User: The surface I care about lies on RimI from Fontibacillus, the enzyme that acetylates ribosomal protein S18. It is a patch built from helix, strand and loop residues, and a nanobody covers it. Numbering below runs sequentially along each chain.
Target sequence: MDNYLDQISCEAGLFQIRQANSNDFDLIRSLLIEAASWMGTLSFQQWKPEQFTVEEVQSYFNSRDIYILCSNHEAVGMCTIQDDDPGYWGHLNEPGYSYLHRLTLRTSYRGKNLSKEIIYWAARRSKEQNRKGLRLDTAAQNDKLNSLYQKLGFEPKGKGQKGDRHYVLYEMNSKLYNQL
Starting nanobody: QVQLQESGGGTVQPGGSLKLSCSAAPEFTLSTYTVGWFRQAPGQEREFVAGIRPGNDNTYYADSVKGRFTISRDNAMNAVYLQMNSVKAEDTAVYYCAAKPGGSFDTKEAYYQYWGQGTQVTVSS

Predicted complex (target, then binder):
Amino acid sequence: MDNYLDQISCEAGLFQIRQANSNDFDLIRSLLIEAASWMGTLSFQQWKPEQFTVEEVQSYFNSRDIYILCSNHEAVGMCTIQDDDPGYWGHLNEPGYSYLHRLTLRTSYRGKNLSKEIIYWAARRSKEQNRKGLRLDTAAQNDKLNSLYQKLGFEPKGKGQKGDRHYVLYEMNSKLYNQL
Amino acid sequence: QVQLQESGGGTVQPGGSLKLSCSAAPEFTLSTYTVGWFRQAPGQEREFVAGIRPGNDNTYYADSVKGRFTISRDNAMNAVYLQMNSVKAEDTAVYYCAAKPGGSFDTKEAYYQYWGQGTQVTVSS
């Protein structure tokens, strides 16, 4: 039986959010591989399907909270939230923040402002957890996501490099976070 | 429905040691949960003490106990332990173990879904 934590009601429809458990392993891995495969049809591929090994996805269950967005009992998207992120944030990593990763939606649910609703839900949940704020990052060359996050009220906090990937670190504006 | 049970509480002298255990029924697999120890002294709110993520190596401690307490888990025994060393009078409290789904640590008790009934630790001369 699915224990839904919350729901999102928006122009795109009515959605429920539940937390993944170990029985959702194959579902979570399939969502990530689907998203990576879709990215391979674009001019810029942030994720590759082969990066989502069994070991990689198991590490998400070990160190993150994994959330599944559902419509009519079917998974349509996911994200992860973790309580630290030293790999991307390095010396800026700070206890007490939420770090959002792996936000993805199935193809038919993209382009409907649903990502905004998930990000704002993640902020509200983080506030309920008494977290100081919500953080995320994106590739520095992804102009659309960088612009989107700034429009959603995120402020750049720094830049980093992991291998040959350059990225921008973002934190939600504290006034907006406290008002949500 | 209570699925966690604490044991190992008792009276201990200042500077002494005590080991608390948190166990669960076989149908409740602790290895997939983040487990936290909380404590409540008389007249105080319950406070976070220590936590352990799935996978055993990821532990987290309140500043007041860091270096003195060690949390560990034994997945074969379906148990989590709190080794309390160099105890002080301010460690006197009822100690609770609690579990939440997922791998993030959370120090706020509201996010833990499953709780034991508590075990008393008293530090006295």
What does the nanobody hold on to there?

Advisor: The target offers polar and acidic residues with a few greasy ones: Gln19 to Ser22, Gln58, Phe61 to Asp65, Ile81 to Asp84, and Glu128 to Arg131. On the nanobody, CDR2 supplies Arg53, in a salt bridge with target Asp83, and Pro54, resting against target Asn62. CDR3 does the rest. Lys100 pairs with target Asp65, Pro101 covers target Gln19, and Gly103 and Ser104 bond to the strand at Arg64 and Asp65. Phe105 uses its backbone to reach target Asp83 and Arg131, Asp106 pairs with Arg131, and Tyr111 lies on Gln129. Structures and binding effects here all come from a prediction model; they are reasonable estimates, and nothing has been measured.

User: Start with R53K in CDR2. Arg53 makes that salt bridge with target Asp83. Does the mutation sacrifice binding strength?

Advisor: Yes, predicted strength is sacrificed, and by a large margin, so the starting design remains the reference. The model finds no reliable way to dock Lys53. Lysine keeps the positive charge, so charge alone is apparently not enough; arginine's broader head group may matter.

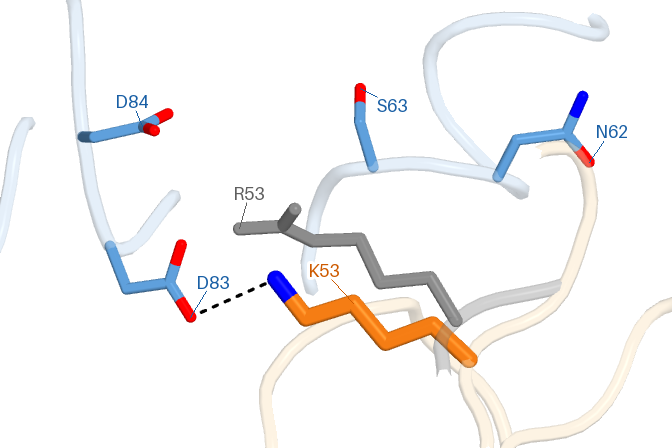
R53K beside target residues Asn62, Ser63, Asp83 and Asp84, with the old side chain gray, the new one orange and the target blue. The close-ups each come from a single predicted structure, whose polar contacts are dashed; some don't hold up in repeat predictions, and the text doesn't count them.

User: Next, S104H in CDR3. Ser104 hydrogen-bonds to target Asp65 through both backbone and side chain, and touches Asp83. Does S104H undermine what the reference already does well against the target?

Advisor: Yes, it is predicted to undermine it badly, and the reference is unchanged. With His104 the docking becomes uncertain, so no new contacts can be trusted. A likely reason is size: histidine is much bulkier than the serine that fits here.

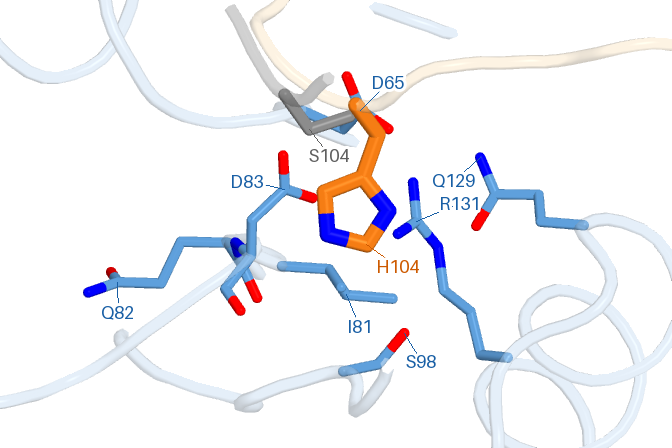
S104H close up, with target residues including Asp65, Asp83, Gln129 and Arg131.

User: Back in CDR2, take P54L. Pro54 rests on target Asn62. Classify the variant as affinity-enhancing, affinity-reducing, or neutral toward the target.

Advisor: Affinity-reducing by prediction, and strongly so; the reference keeps its proline. The model cannot place Leu54 with confidence. Leucine is greasy too, so greasiness alone doesn't seem to be what counts. Proline's rigidity may be part of it.

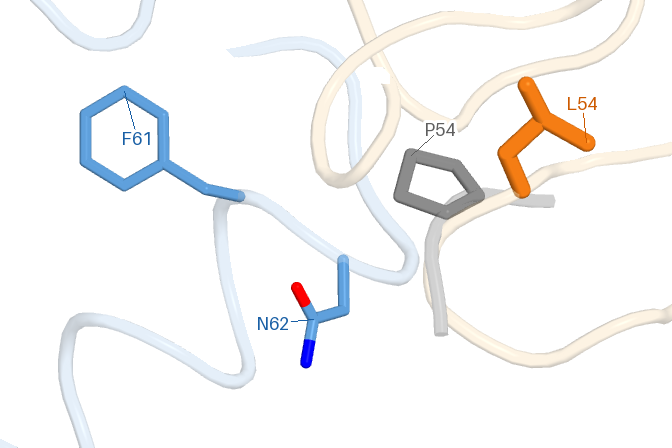
P54L close up, with target residues Phe61 and Asn62.

User: Consider S104K, at the serine that bonds to target Asp65 and touches Asp83. What is its expected binding outcome?

Advisor: Probably diminished binding, a plain loss rather than a large one, so the reference stands. The nanobody shifts to a different pose, in which Lys104 lies on target Ser63 and forms a salt bridge with Asp84. The serine's bonds to Asp65 are gone, and the new charge pairing probably doesn't make up for them.

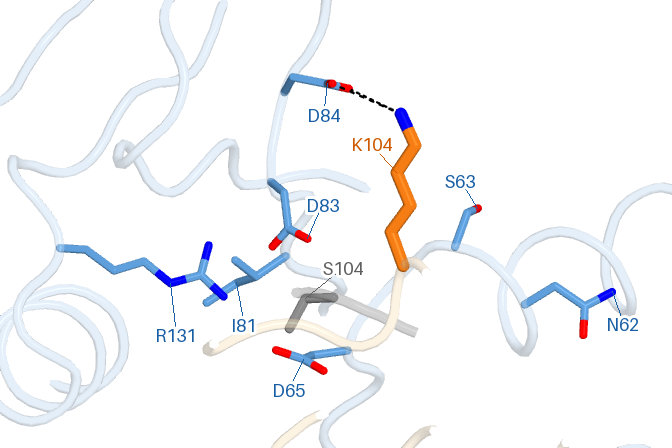
S104K close up, with target residues including Ser63, Asp65, Asp83 and Asp84.

User: Now P101L in CDR3. Pro101 covers target Gln19. So if I introduce P101L, does binding go down?

Advisor: No, it is predicted to go up, by a clear step, and the P101L variant becomes the new reference. Leu101 still covers Gln19, extends to target Asn21, and adds a backbone hydrogen bond to Gln19. The longer, more flexible side chain probably covers more of this loop edge.

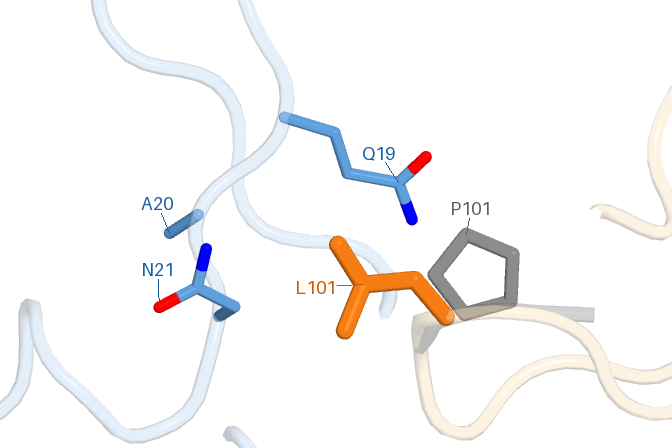
P101L close up, with target residues Gln19, Ala20 and Asn21.

User: On that new reference, try the neighbor, G102Y. Gly102 only brushes target Gln19, Phe61, Arg64 and Asp65. Does the mutation sacrifice binding strength?

Advisor: Yes, the model predicts a large sacrifice, and the P101L design stays the reference. Tyr102 leaves it without a dependable pose. Glycine sits close to four target residues at once, so there is probably little room for a large aromatic ring.

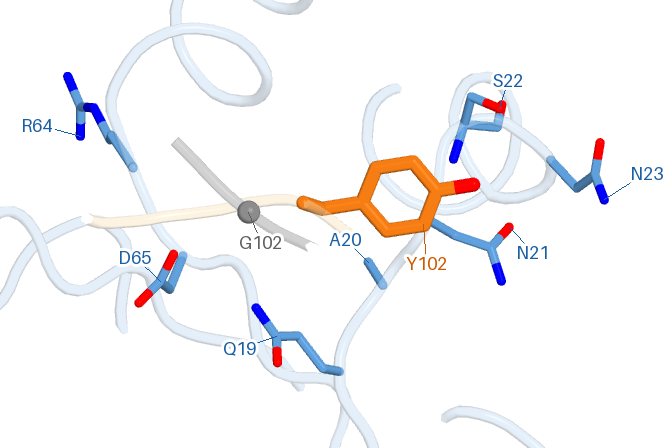
G102Y laid onto the earlier design's pose, with target residues including Gln19, Asn21, Arg64 and Asp65.

User: One residue along is G103S. Gly103 pairs backbone to backbone with target Arg64, and its backbone also bonds to Asp65. Does G103S undermine what the reference does well?

Advisor: Yes, severely, according to the prediction, and the reference is kept. No trustworthy docking emerges for Ser103. Serine is small and polar, yet even that may be too much side chain where the two backbones meet.

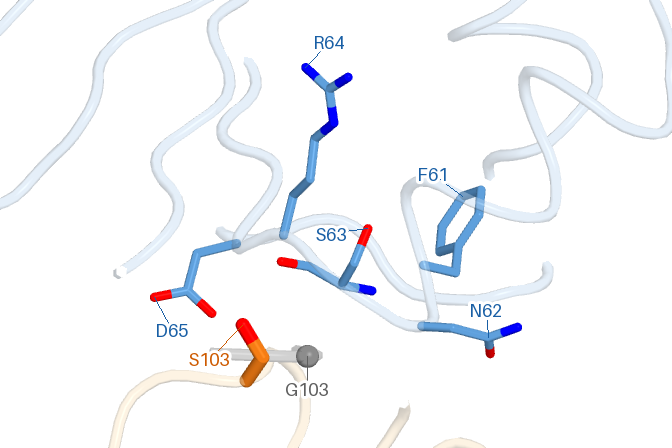
G103S close up, with target residues including Asn62, Ser63, Arg64 and Asp65.

User: Return to position 101 with L101D. Leu101 covers target Gln19 and Asn21 and has a backbone bond to Gln19. Would you classify this variant as affinity-enhancing, affinity-reducing, or neutral?

Advisor: Affinity-reducing, with a large predicted loss, so Leu101 stays in the reference. Asp101 keeps the backbone bond and still lies on Gln19, but loses Asn21. A short, charged side chain is probably a poor substitute for a greasy one here, though the lost contact alone seems small for so large a drop.

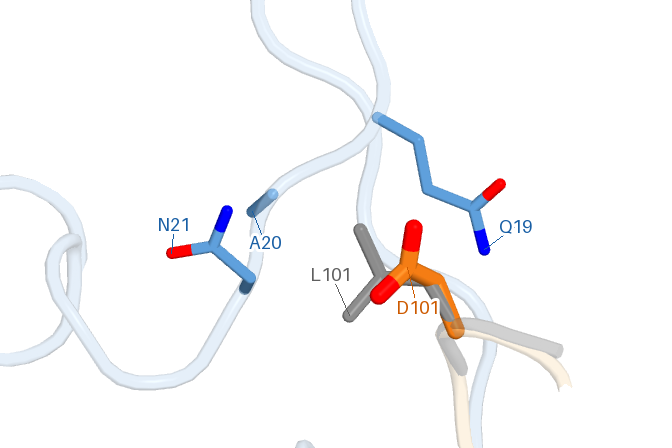
L101D close up, with target residues Gln19, Ala20 and Asn21.

User: What about G102A, the smallest side chain that could replace Gly102, which lightly touches Gln19, Phe61, Arg64 and Asp65 on the target? What is the expected binding outcome?

Advisor: Probably much diminished binding, leaving the reference as it is. Even with Ala102 the model loses confidence in the pose. Since alanine adds only a methyl group, the space at this position appears to be very tight.

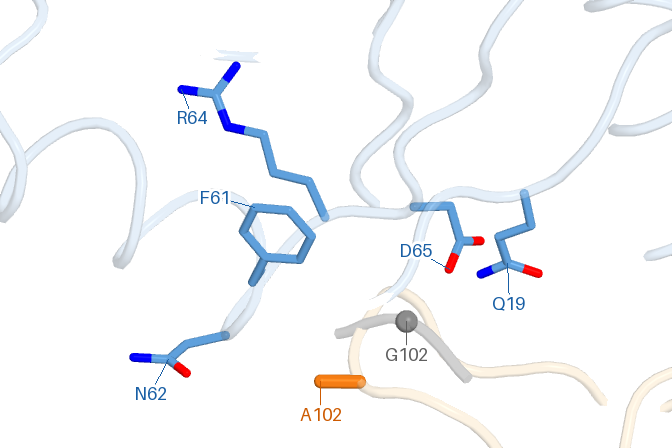
G102A close up, with target residues including Gln19, Phe61, Arg64 and Asp65.

User: Then D106M. In the current reference, Asp106 only grazes target Gln129, without the earlier salt bridge to Arg131. So if I introduce D106M, does binding go down?

Advisor: Yes, it is predicted to drop a long way, and the reference holds. Met106 actually lies more firmly on Gln129. Elsewhere, though, the nanobody's Arg53 loses its hydrogen bond to the backbone of target Ser63. That loss may contribute, but the contacts don't account for the full size of the drop.

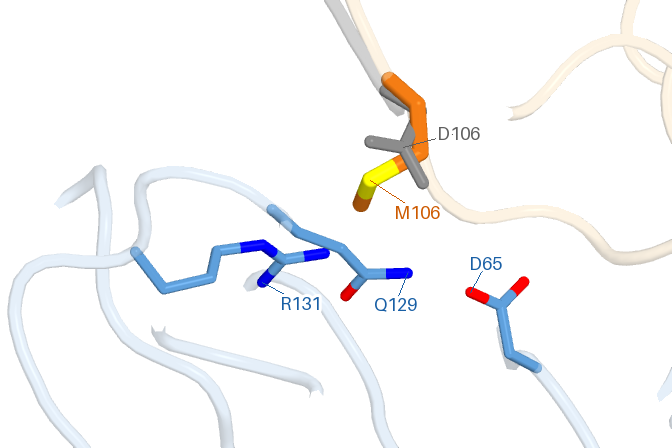
D106M close up, with target residues Asp65, Gln129 and Arg131.

User: Take S104Y. In this reference Ser104 keeps its backbone and side-chain bonds to target Asp65. Does tyrosine there sacrifice binding strength?

Advisor: Yes, a large share of the predicted strength is sacrificed, and Ser104 remains in the reference. The model reaches no firm pose with Tyr104. Tyrosine also carries a hydroxyl, so its bulk is the likelier problem.

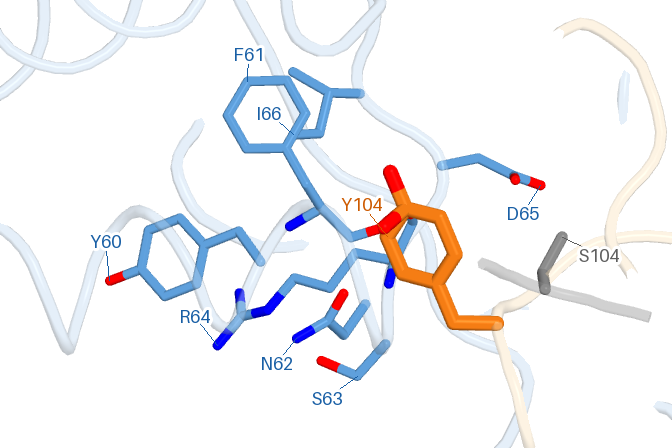
S104Y close up, with target residues including Asn62, Ser63, Arg64 and Asp65.

User: Here is a triple variant: P54S, G102W and S104F together. Pro54 rests on target Asn62, Gly102 brushes Gln19, Phe61, Arg64 and Asp65, and Ser104 bonds to Asp65. Does the set undermine what the reference does well?

Advisor: Yes, the prediction is that it undermines it heavily, so none of the three is carried forward. No position gets a reliable placement. The mutations came together, so the blame can't be divided, but two large aromatic rings in a close-fitting stretch of CDR3 are a plausible cause.

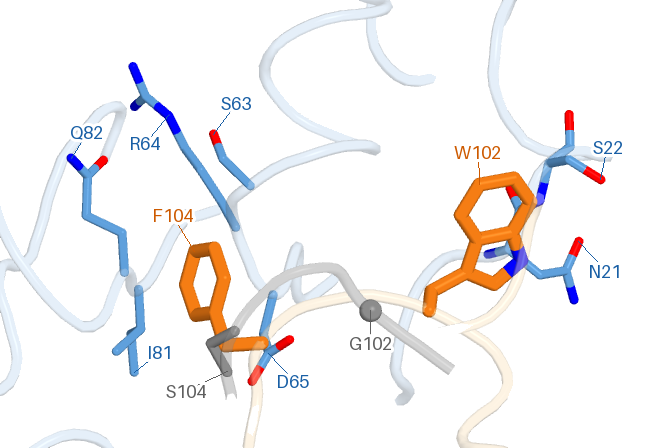
G102W and S104F from the triple variant, laid onto the earlier design's pose, with target residues including Ser22, Arg64, Asp65 and Ile81.

User: Go the other way in size with S104G, removing the side chain that bonds to target Asp65 and leaving only backbone. Affinity-enhancing, affinity-reducing, or neutral?

Advisor: Affinity-reducing, again with a large predicted loss; the reference is untouched. Gly104 gives no dependable pose. Glycine can't crowd anything, so the likely cost is serine's polar side chain, and perhaps some added looseness in the loop.

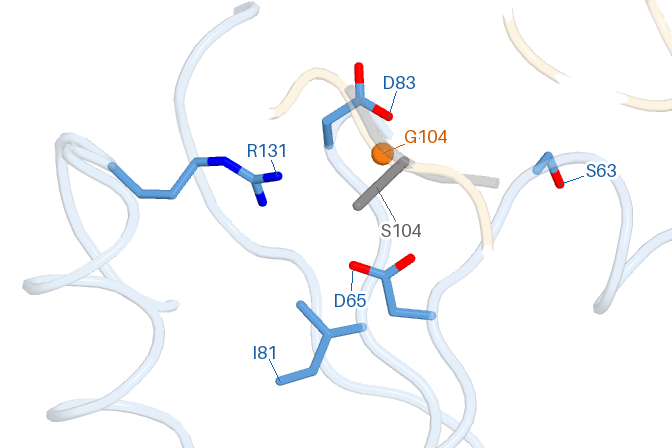
S104G laid onto the earlier design's pose, with target residues including Ser63, Asp65, Asp83 and Arg131.

User: Y60N lies at the edge of CDR2, where Tyr60 has no steady contact with the target. What is the expected binding outcome?

Advisor: Probably much diminished binding, so Tyr60 stays in the reference. Asn60 makes no steady contact either, but Arg53 loses its bond to the backbone of target Ser63. Tyr60 may support CDR2 indirectly; the contacts alone don't explain so large a fall.

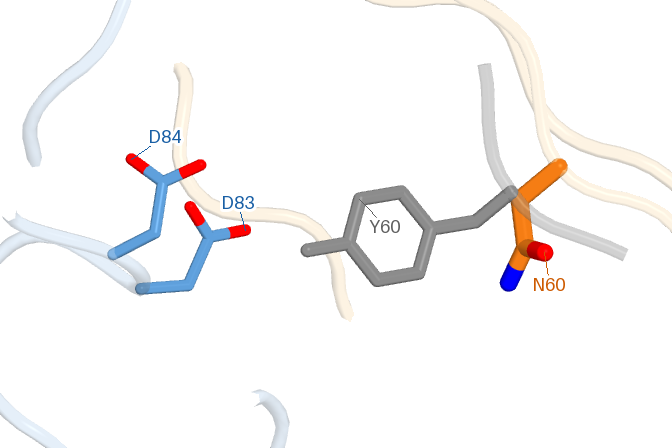
Y60N close up, with target residues Asp83 and Asp84.

User: Now F105R in CDR3. Phe105 currently reaches target Arg131 with a backbone hydrogen bond. So if I introduce F105R, does binding go down?

Advisor: No, it is predicted to go up clearly, and F105R joins P101L in the new reference. Arg105 forms salt bridges with target Asp83 and Asp84, lies against Asp83 and bonds to it through its backbone. Arg53 gives up its own salt bridge with Asp83 but now rests on Ser63. A positive charge beside two acidic residues is the probable advantage.

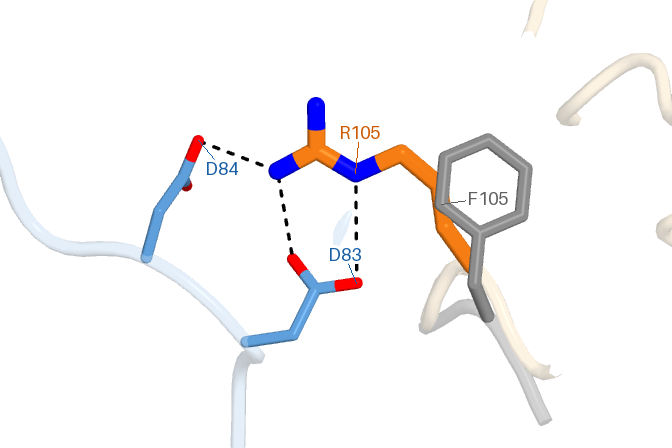
F105R close up, with target residues Asp83 and Asp84.

User: Another triple: G55N, K108Q and Y111S. Gly55 barely meets target Asn62, and Lys108 barely meets Asn130. Tyr111 lies on Gln129 and its side chain bonds to the backbone of Glu128 and Gln129. Does this set sacrifice binding strength?

Advisor: No, predicted strength improves by a clear step, and all three mutations enter the reference. Asn55 gains a hydrogen bond to Asn62, and Gln108 lies on Asn130, while Ser111 keeps only a faint touch on Gln129. Polar side chains meeting polar partners may outweigh what Tyr111 gave up, but the three shares can't be separated.

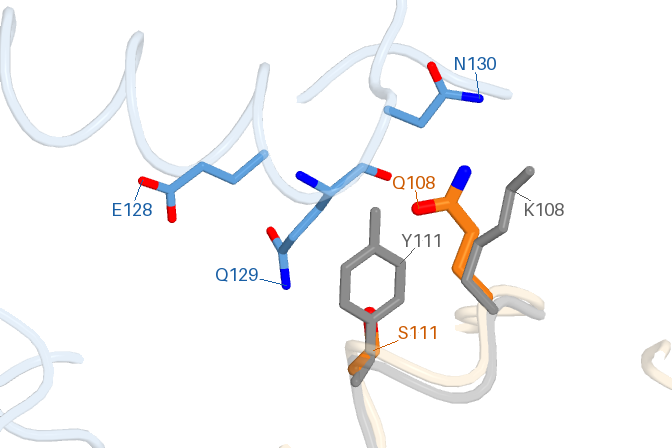
K108Q and Y111S from the triple variant, with target residues Glu128, Gln129 and Asn130.

User: Which design is best overall?

Advisor: This last one, carrying G55N, P101L, F105R, K108Q and Y111S. It is predicted to bind far better than the starting design, with a confidently modelled interface.
Final design: QVQLQESGGGTVQPGGSLKLSCSAAPEFTLSTYTVGWFRQAPGQEREFVAGIRPNNDNTYYADSVKGRFTISRDNAMNAVYLQMNSVKAEDTAVYYCAAKLGGSRDTQEASYQYWGQGTQVTVSS

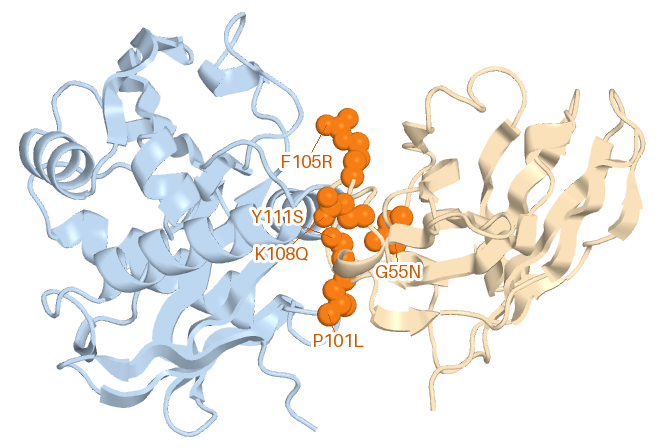
The whole final complex, target pale blue and nanobody pale orange, with the side chains that differ from the start as orange spheres.

User: So what does this target want from a binder?

Advisor: The predictions favor a close-fitting CDR3 along target Arg64 and Asp65. Keep glycine at 102 and 103, where every side chain tried costs a lot. Keep serine at 104: larger residues and glycine all lose, even a lysine that finds an acidic partner. At 101, a greasy, flexible leucine suits Gln19 and Asn21 better than proline or aspartate.

For the acidic pair Asp83 and Asp84, use arginine at 105. Keep Arg53 as well, since lysine fails there, and in the final model it holds Ser63. Pro54 is best left alone, with leucine losing by itself and serine only within a losing triple. Asp106, again paired with Arg131 in the final model, and Tyr60 also look worth keeping, though the reasons are less clear.

Polar residues at 55 and 108 look promising against Asn62 and Asn130, and serine at 111 is tolerated in that company, but those three were only tested together. Above all, avoid bulk at 102 to 104 and a negative charge at 101.